Interviewer: The target is an anti-sigma-factor antagonist from Ectothiorhodospiraceae: MSRAGGKQAQLESTGEAGRFQLSGDLSFETVPGLWAEAERLFRGSGDVELDLGAVARTDSAGLALLVALTRRAAQHDQAIRFCHFPEQLRAMARLSGLADFLQLAPEKA

The starting binder is a nanobody: QVQLVESGGGLVQAGGSLRLSCAASGFNFVLLEVHWYRQAPGKEREWVAAIETVSGDTHYADSVKGRFTISRDNAKNTVYLQMNSLKPEDTAVYYCNVEVARGSGLVYEYWGQGTQVTVSS

Predicted complex (target, then binder):
Amino acid sequence: MSRAGGKQAQLESTGEAGRFQLSGDLSFETVPGLWAEAERLFRGSGDVELDLGAVARTDSAGLALLVALTRRAAQHDQAIRFCHFPEQLRAMARLSGLADFLQLAPEKA
Amino acid sequence: QVQLVESGGGLVQAGGSLRLSCAASGFNFVLLEVHWYRQAPGKEREWVAAIETVSGDTHYADSVKGRFTISRDNAKNTVYLQMNSLKPEDTAVYYCNVEVARGSGLVYEYWGQGTQVTVSS
Repeated sequence: MSRAGGKQAQLESTGEAGRFQLSGDLSFETVPGLWAEAERLFRGSGDVELDLGAVARTDSAGLALLVALTRRAAQHDQAIRFCHFPEQLRAMARLSGLADFLQLAPEKA
Repeated sequence: QVQLVESGGGLVQAGGSLRLSCAASGFNFVLLEVHWYRQAPGKEREWVAAIETVSGDTHYADSVKGRFTISRDNAKNTVYLQMNSLKPEDTAVYYCNVEVARGSGLVYEYWGQGTQVTVSS
């Protein structure tokens, strides 16, 4: 059985309040659905922690999603934090100068 | 620096089609919104269509609904405007306008140089 058109990316609650996981491939094809889920799941939530450890692949659409989520959180007086940030996304964020905006951990000495 | 390259303009007979492209190049920004505007000789610039990159939502001016479709390339910072059923009143210079996030997360606006679309009757 092929995986065509099935699960490609998901945003899910972990079962702990305010803690969510993003998984799969982040692309311009999957990001709109993830955004819609964030609108549903983060509504009325307190602070949000989003685990990115299960992200398999990403491109600039993934970075755009995280920027949009950070902007959304600010508009709702909501703190958002990202953990297990994939190296692909970290590299893109640094090239765009957005690491501080996304609150990525500082470079280690 | 953000650079915009518009292409795909030209001369076409009424009822015909053209596809415009707007390629945003550079690696130091995140593309948030892409708009198309147009300006006919002697008229004010008017908004035509928009796409939001994250939500995928598209928006159109009433004058082009059902005839124009804005879309994006999944692999690139490239946006297209498919223009069908063209009319002489669609004759204009078409401009790409982008909103990007960079640096501190502030949103910056950039304009292309424009591409000419001429629809003959």

Numbering runs sequentially along each chain, not by antibody convention. Where do they meet?

Designer: On a largely helical, hydrophobic face of the target. Binder V30 rests on target L63, A64, V67 and L98, and binder V54 on target V31, W35, A64, L65 and A68. Framework R72 and N74 lie against the target's F28 loop. The structures and every effect on binding come from computation, not experiment.

Interviewer: We begin with F29Y in CDR1 and A101V in CDR3. F29 grazes target S96, and A101 grazes target V67 and L98. Is this variant predicted to bind more strongly?

Designer: Yes, and it becomes the working design. Y29 still grazes S96, while V101 packs against V67. Valine may fill space that alanine leaves empty, though the edits share the credit.

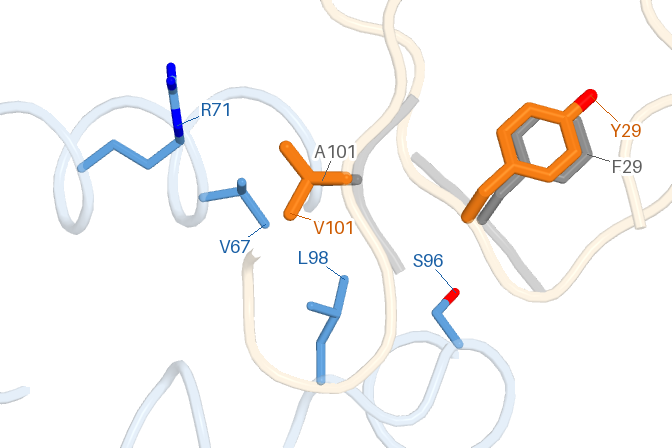
A101V and F29Y near target V67, R71, S96 and L98, with old side chains gray, new ones orange and target residues blue. These views use one predicted model apiece and draw its polar contacts as dashes; the text goes by what most predictions agree on, which may be fewer bonds.

Interviewer: Next come N28G in CDR1, where asparagine rests on target L95, and V107P in CDR3, where valine brushes target R71. True or false: predicted affinity rises.

Designer: True, so both are kept. The new residues make only light contact, but binder G105 gains a backbone hydrogen bond to R71. Glycine's freedom or proline's rigidity may help the loops settle.

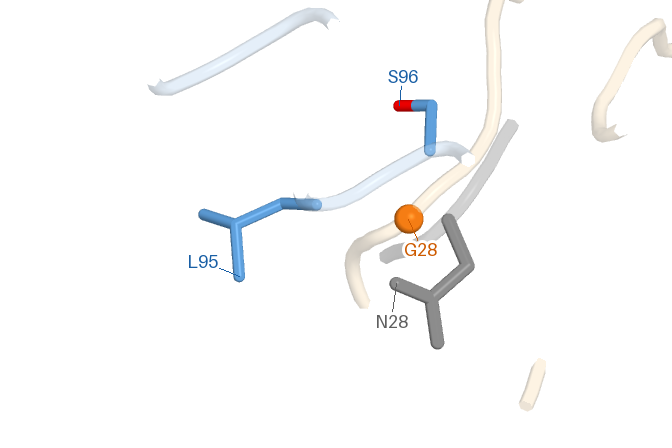
N28G beside target L95 and S96.

Interviewer: Now R102Y and G103I in CDR3. R102 skims target S96 and L98, and G103 hydrogen-bonds to S96, backbone to backbone. Summarise the predicted consequence.

Designer: Greatly reduced binding, with no reliable pose to inspect. This turn may not accommodate the new shapes.

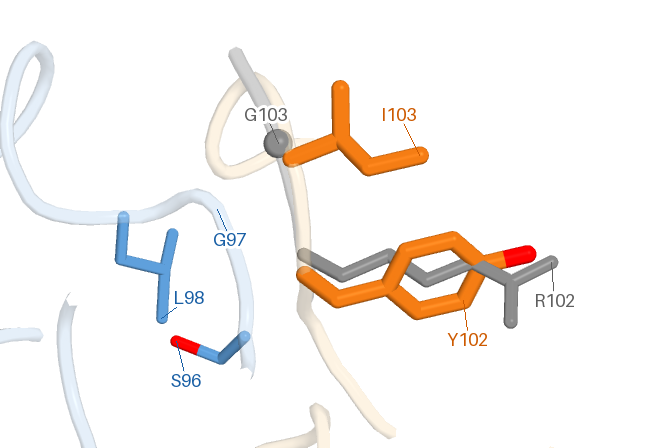
G103I and R102Y near target S96, G97 and L98.

Interviewer: V101F changes the residue on target V67, and G103T the one bonded to S96. Is the forecast gain, loss or neutral?

Designer: A large loss. The phenylalanine reaches target V67, R71, L98 and F101, but binder positions 103 and 29 lose their backbone bonds to S96. Extra bulk may displace the loops.

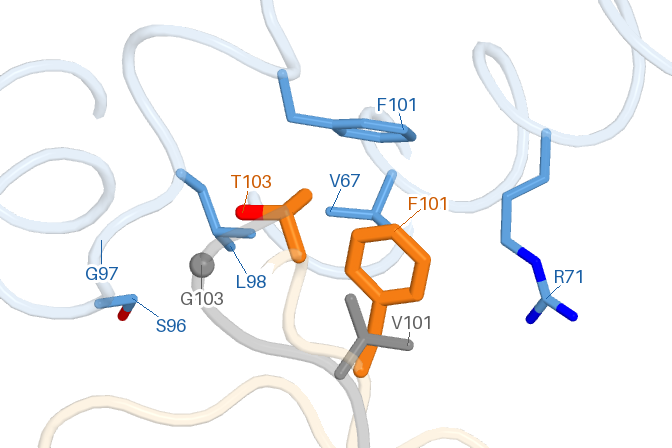
V101F and G103T with target V67, R71, S96, G97, L98 and F101.

Interviewer: L32 in CDR1 lies against target R71, and S55 in CDR2 brushes target P32 and W35. I'm curious whether L32I with S55D holds the modelled target more firmly.

Designer: No, far less firmly. D55 packs on W35, but I32 hardly reaches R71, and binder V30 leaves V67. Isoleucine's earlier branching may spoil the fit.

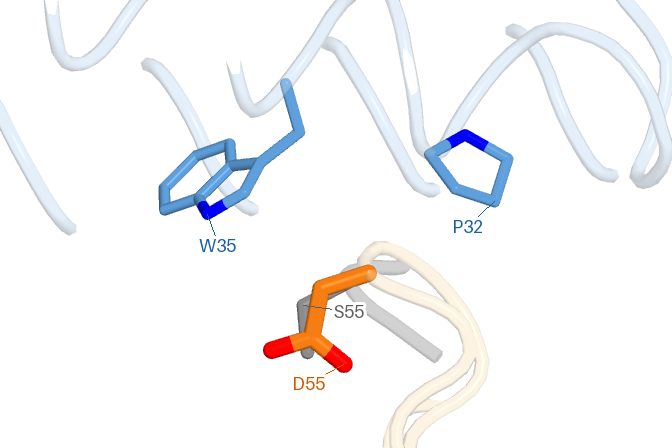
S55D beside target P32 and W35.

Interviewer: T53L alters a CDR2 residue with no lasting target contact. Is it a stronger predicted binder than the working design?

Designer: Yes, and it carries forward. L53 only brushes target F28. Hydrophobic cover for that ring may help, but so light a contact explains little.

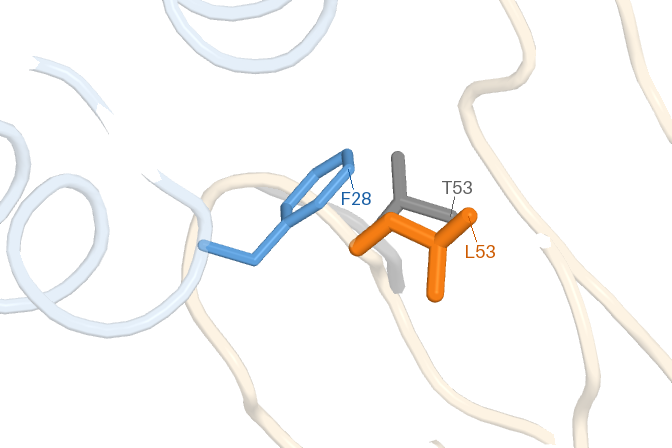
T53L near target F28.

Interviewer: This round has S55D alone, with the serine now resting on target W35. True or false: computed affinity goes up.

Designer: False, it goes down. Aspartate still packs on W35, but partly burying a charge there probably carries a cost.

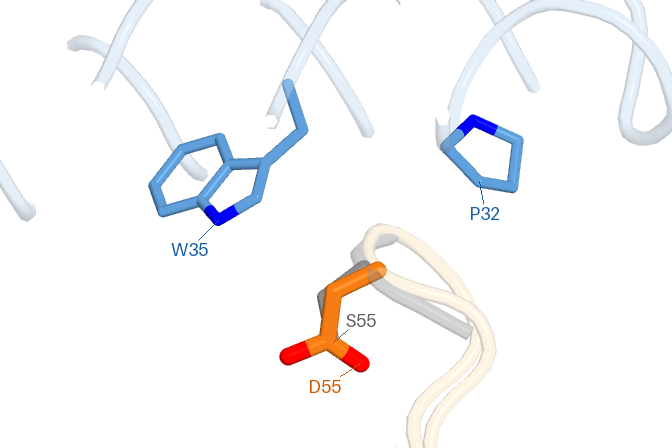
S55D next to target P32 and W35.

Interviewer: V101P replaces the valine against target V67. What is the expected effect?

Designer: Sharply reduced binding. Proline leaves V67, and the backbone bond from binder G103 shifts from target S96 to G97. The ring probably reshapes CDR3.

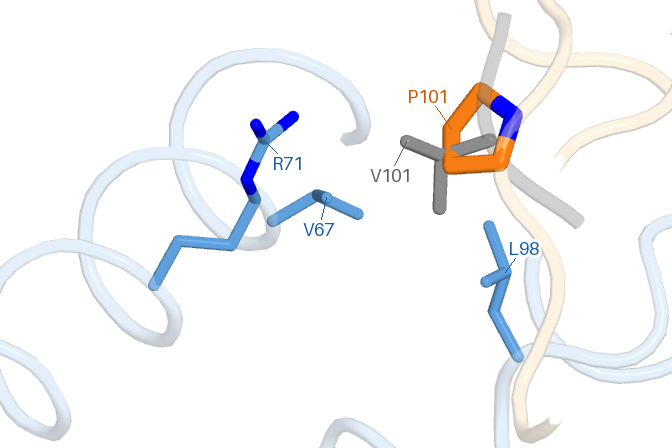
V101P with target V67, R71 and L98.

Interviewer: Take V30I and R102G. V30 sits on target L63, A64 and L98, while R102 skims S96 and L98. How would you label the prediction?

Designer: A heavy loss. I30 keeps those partners and G102 stays peripheral, but binder Y29 loses its bond to S96. Either crowding in CDR1 or a looser CDR3 could be responsible.

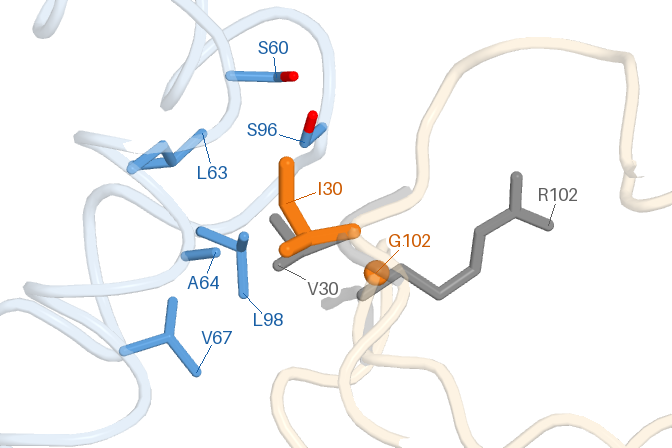
V30I and R102G with target S60, L63, A64, V67, S96 and L98.

Interviewer: In CDR2, S55 rests on target W35 and G56 grazes target P32. Do S55I and G56V give a firmer predicted hold?

Designer: No, a much looser one. The new side chains pack on those same residues, yet binder N74 leaves target E29. Branched residues may strain this turn.

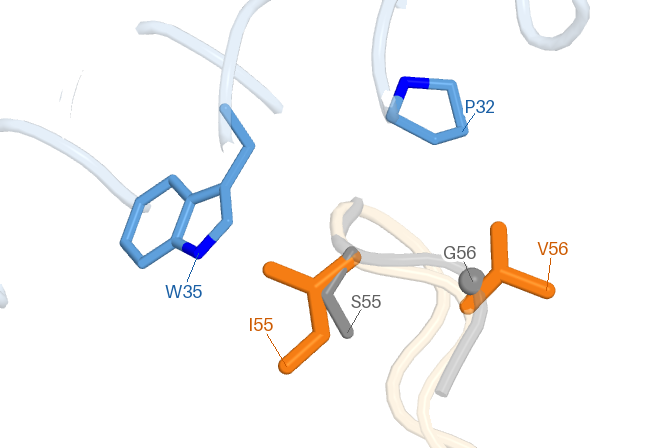
S55I and G56V beside target P32 and W35.

Interviewer: V54S changes the valine between target W35 and the A64 helix. With it comes G105I in CDR3, where glycine skims target R71, L98 and F101. Is modelled binding stronger?

Designer: No, much weaker. S54 hydrogen-bonds to the A64 backbone but gives up valine's packing. I105 engages R71 and F101, while binder L32 loses R71. I suspect a polar bond cannot replace the hydrophobic fit, though G105I may contribute.

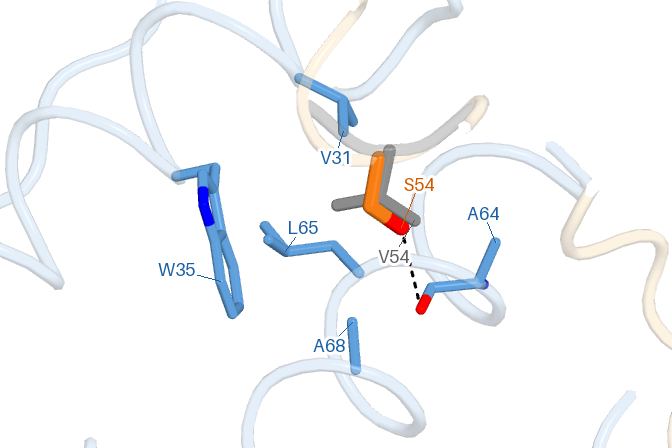
V54S among target V31, W35, A64, L65 and A68.

Interviewer: G103L alone replaces the glycine bonded to target S96. True or false: predicted affinity improves.

Designer: False, it falls. The backbone bond survives, so the contacts don't explain it. Glycine may allow a conformation that larger residues resist.

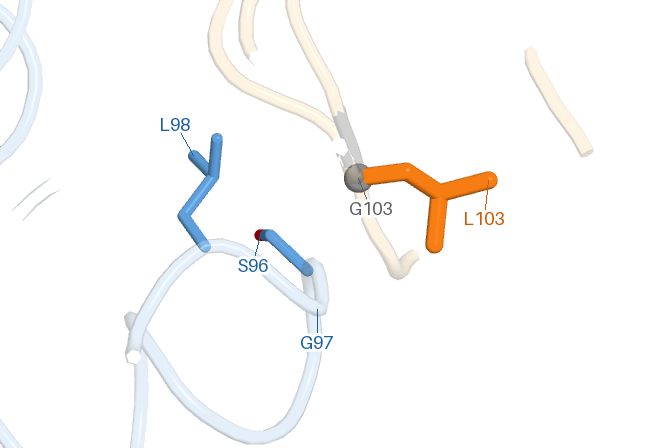
G103L beside target S96, G97 and L98.

Interviewer: V30I and V54I enlarge the valines on the target's L63 and W35 patches, respectively. Summarise the computed result.

Designer: Greatly reduced binding. I54 keeps its partners, but I30 loses target L98, and binder Y29 and S55 lose their holds on S96 and W35. The added carbons may wedge the surfaces apart.

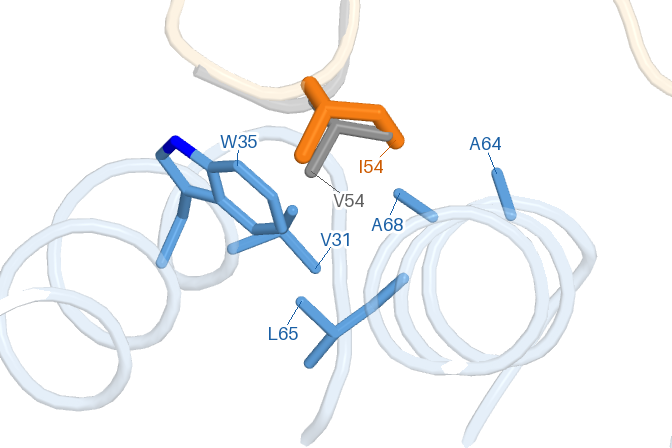
V54I among target V31, W35, A64, L65 and A68.

Interviewer: E99Q neutralises a CDR3 glutamate that just reaches target R71. Is that a predicted gain, loss or neither?

Designer: A loss. Glutamine makes no lasting contact. Even loosely placed, the negative charge probably attracts the arginine.

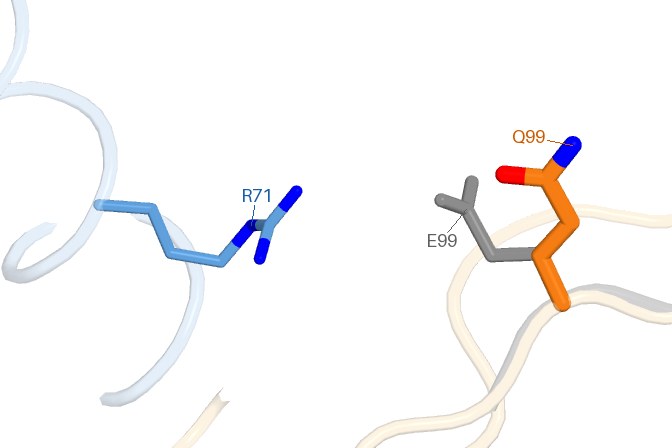
E99Q near target R71.

Interviewer: V54L alone swaps the valine touching target V31, W35, A64, L65 and A68. I wonder whether the modelled grip tightens.

Designer: No, it loosens considerably. Leucine misses A64, binder S55 leaves W35, and binder V30 leaves L98. The hollow seems to select for shape as well as hydrophobicity.

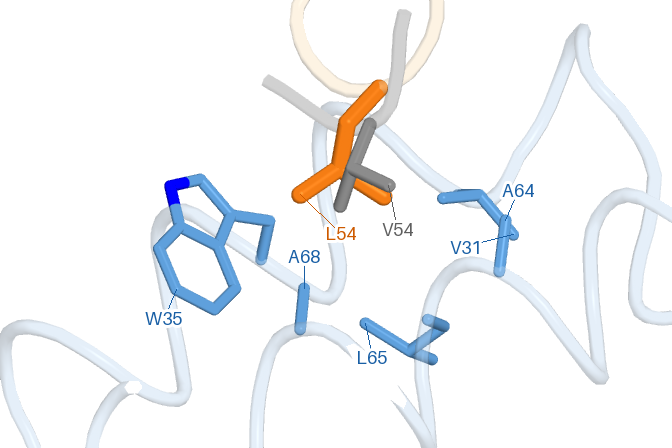
V54L among target V31, W35, A64, L65 and A68.

Interviewer: V30A shrinks the residue on target L63, A64 and L98, and V101M lengthens the one on V67. Is the pair predicted to be stronger?

Designer: No, far weaker. A30 trades L98 for V67, while M101 spreads over target V67, L98 and F101. A flexible methionine may compensate poorly for a compact valine.

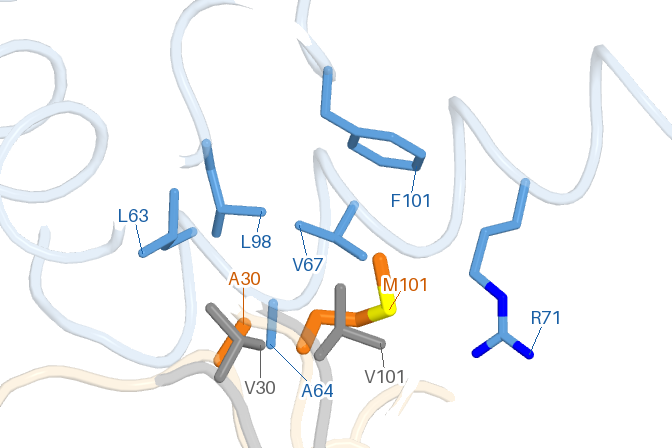
V30A and V101M with target L63, A64, V67, R71, L98 and F101.

Interviewer: L31 in CDR1 grazes target A64, and P107 grazes target R71. True or false: L31Q with P107E raises expected affinity.

Designer: False, it drops. E107 forms a salt bridge with R71 and Q31 still grazes A64, but binder N74 leaves E29. Losing proline's rigidity or leucine's hydrophobicity may outweigh the bridge.

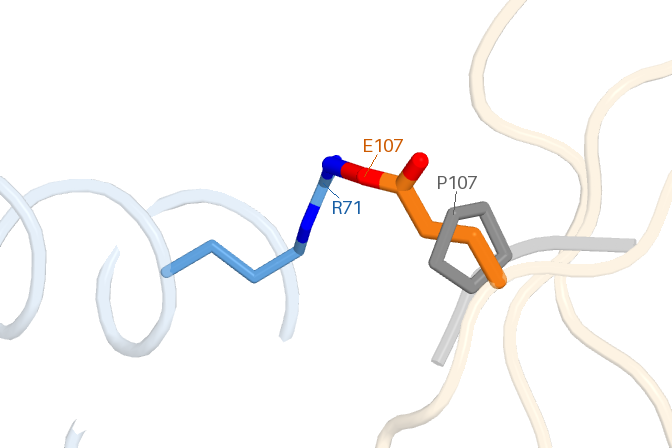
P107E beside target R71.

Interviewer: L32V and S55G trim the residues packed on target R71 and W35, respectively. What is the predicted consequence?

Designer: Much reduced binding. Both contacts fade, and binder V30 loses L98. The shorter residues probably cannot span the gaps.

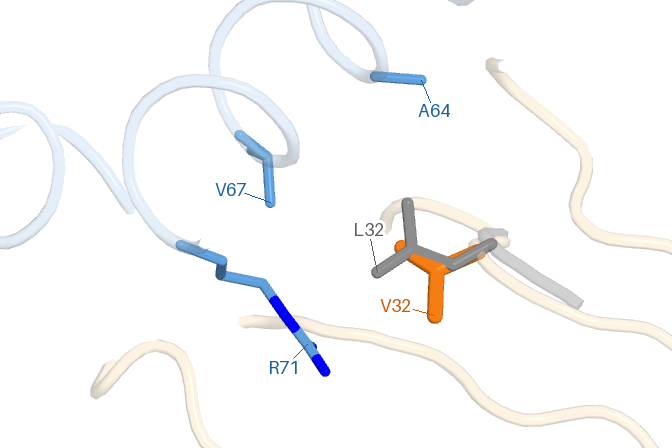
L32V near target A64, V67 and R71.

Interviewer: Which design comes out best overall?

Designer: The one carrying N28G, F29Y, T53L, A101V and V107P. It has a confidently modelled interface and far better predicted binding than the start: QVQLVESGGGLVQAGGSLRLSCAASGFGYVLLEVHWYRQAPGKEREWVAAIELVSGDTHYADSVKGRFTISRDNAKNTVYLQMNSLKPEDTAVYYCNVEVVRGSGLPYEYWGQGTQVTVSS

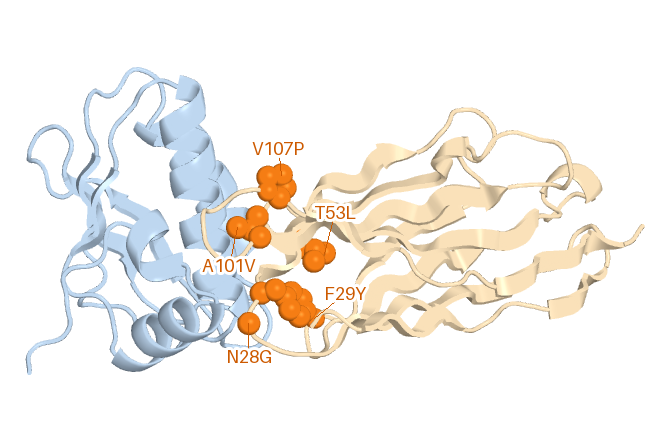
The final complex, target pale blue and binder pale orange, with changed side chains as orange spheres.

Interviewer: So what does this target want from a binder?

Designer: The predictions favor compact hydrophobic side chains: valine at binder 54 between target W35 and the A64 helix, at 30 on L63, A64 and L98, and at 101 on V67. They favor backbone bonds from binder Y29 and G103 to target S96, with glycine retained at 103. Around that core, they prefer binder L32 and acidic E99 by target R71, uncharged S55 on W35, and L53, R72 and N74 by F28.

They argue against resizing the central valines, proline at 101, aspartate at 55 and bulk in the turns. In these models, an added contact or salt bridge often comes at the expense of the fit elsewhere.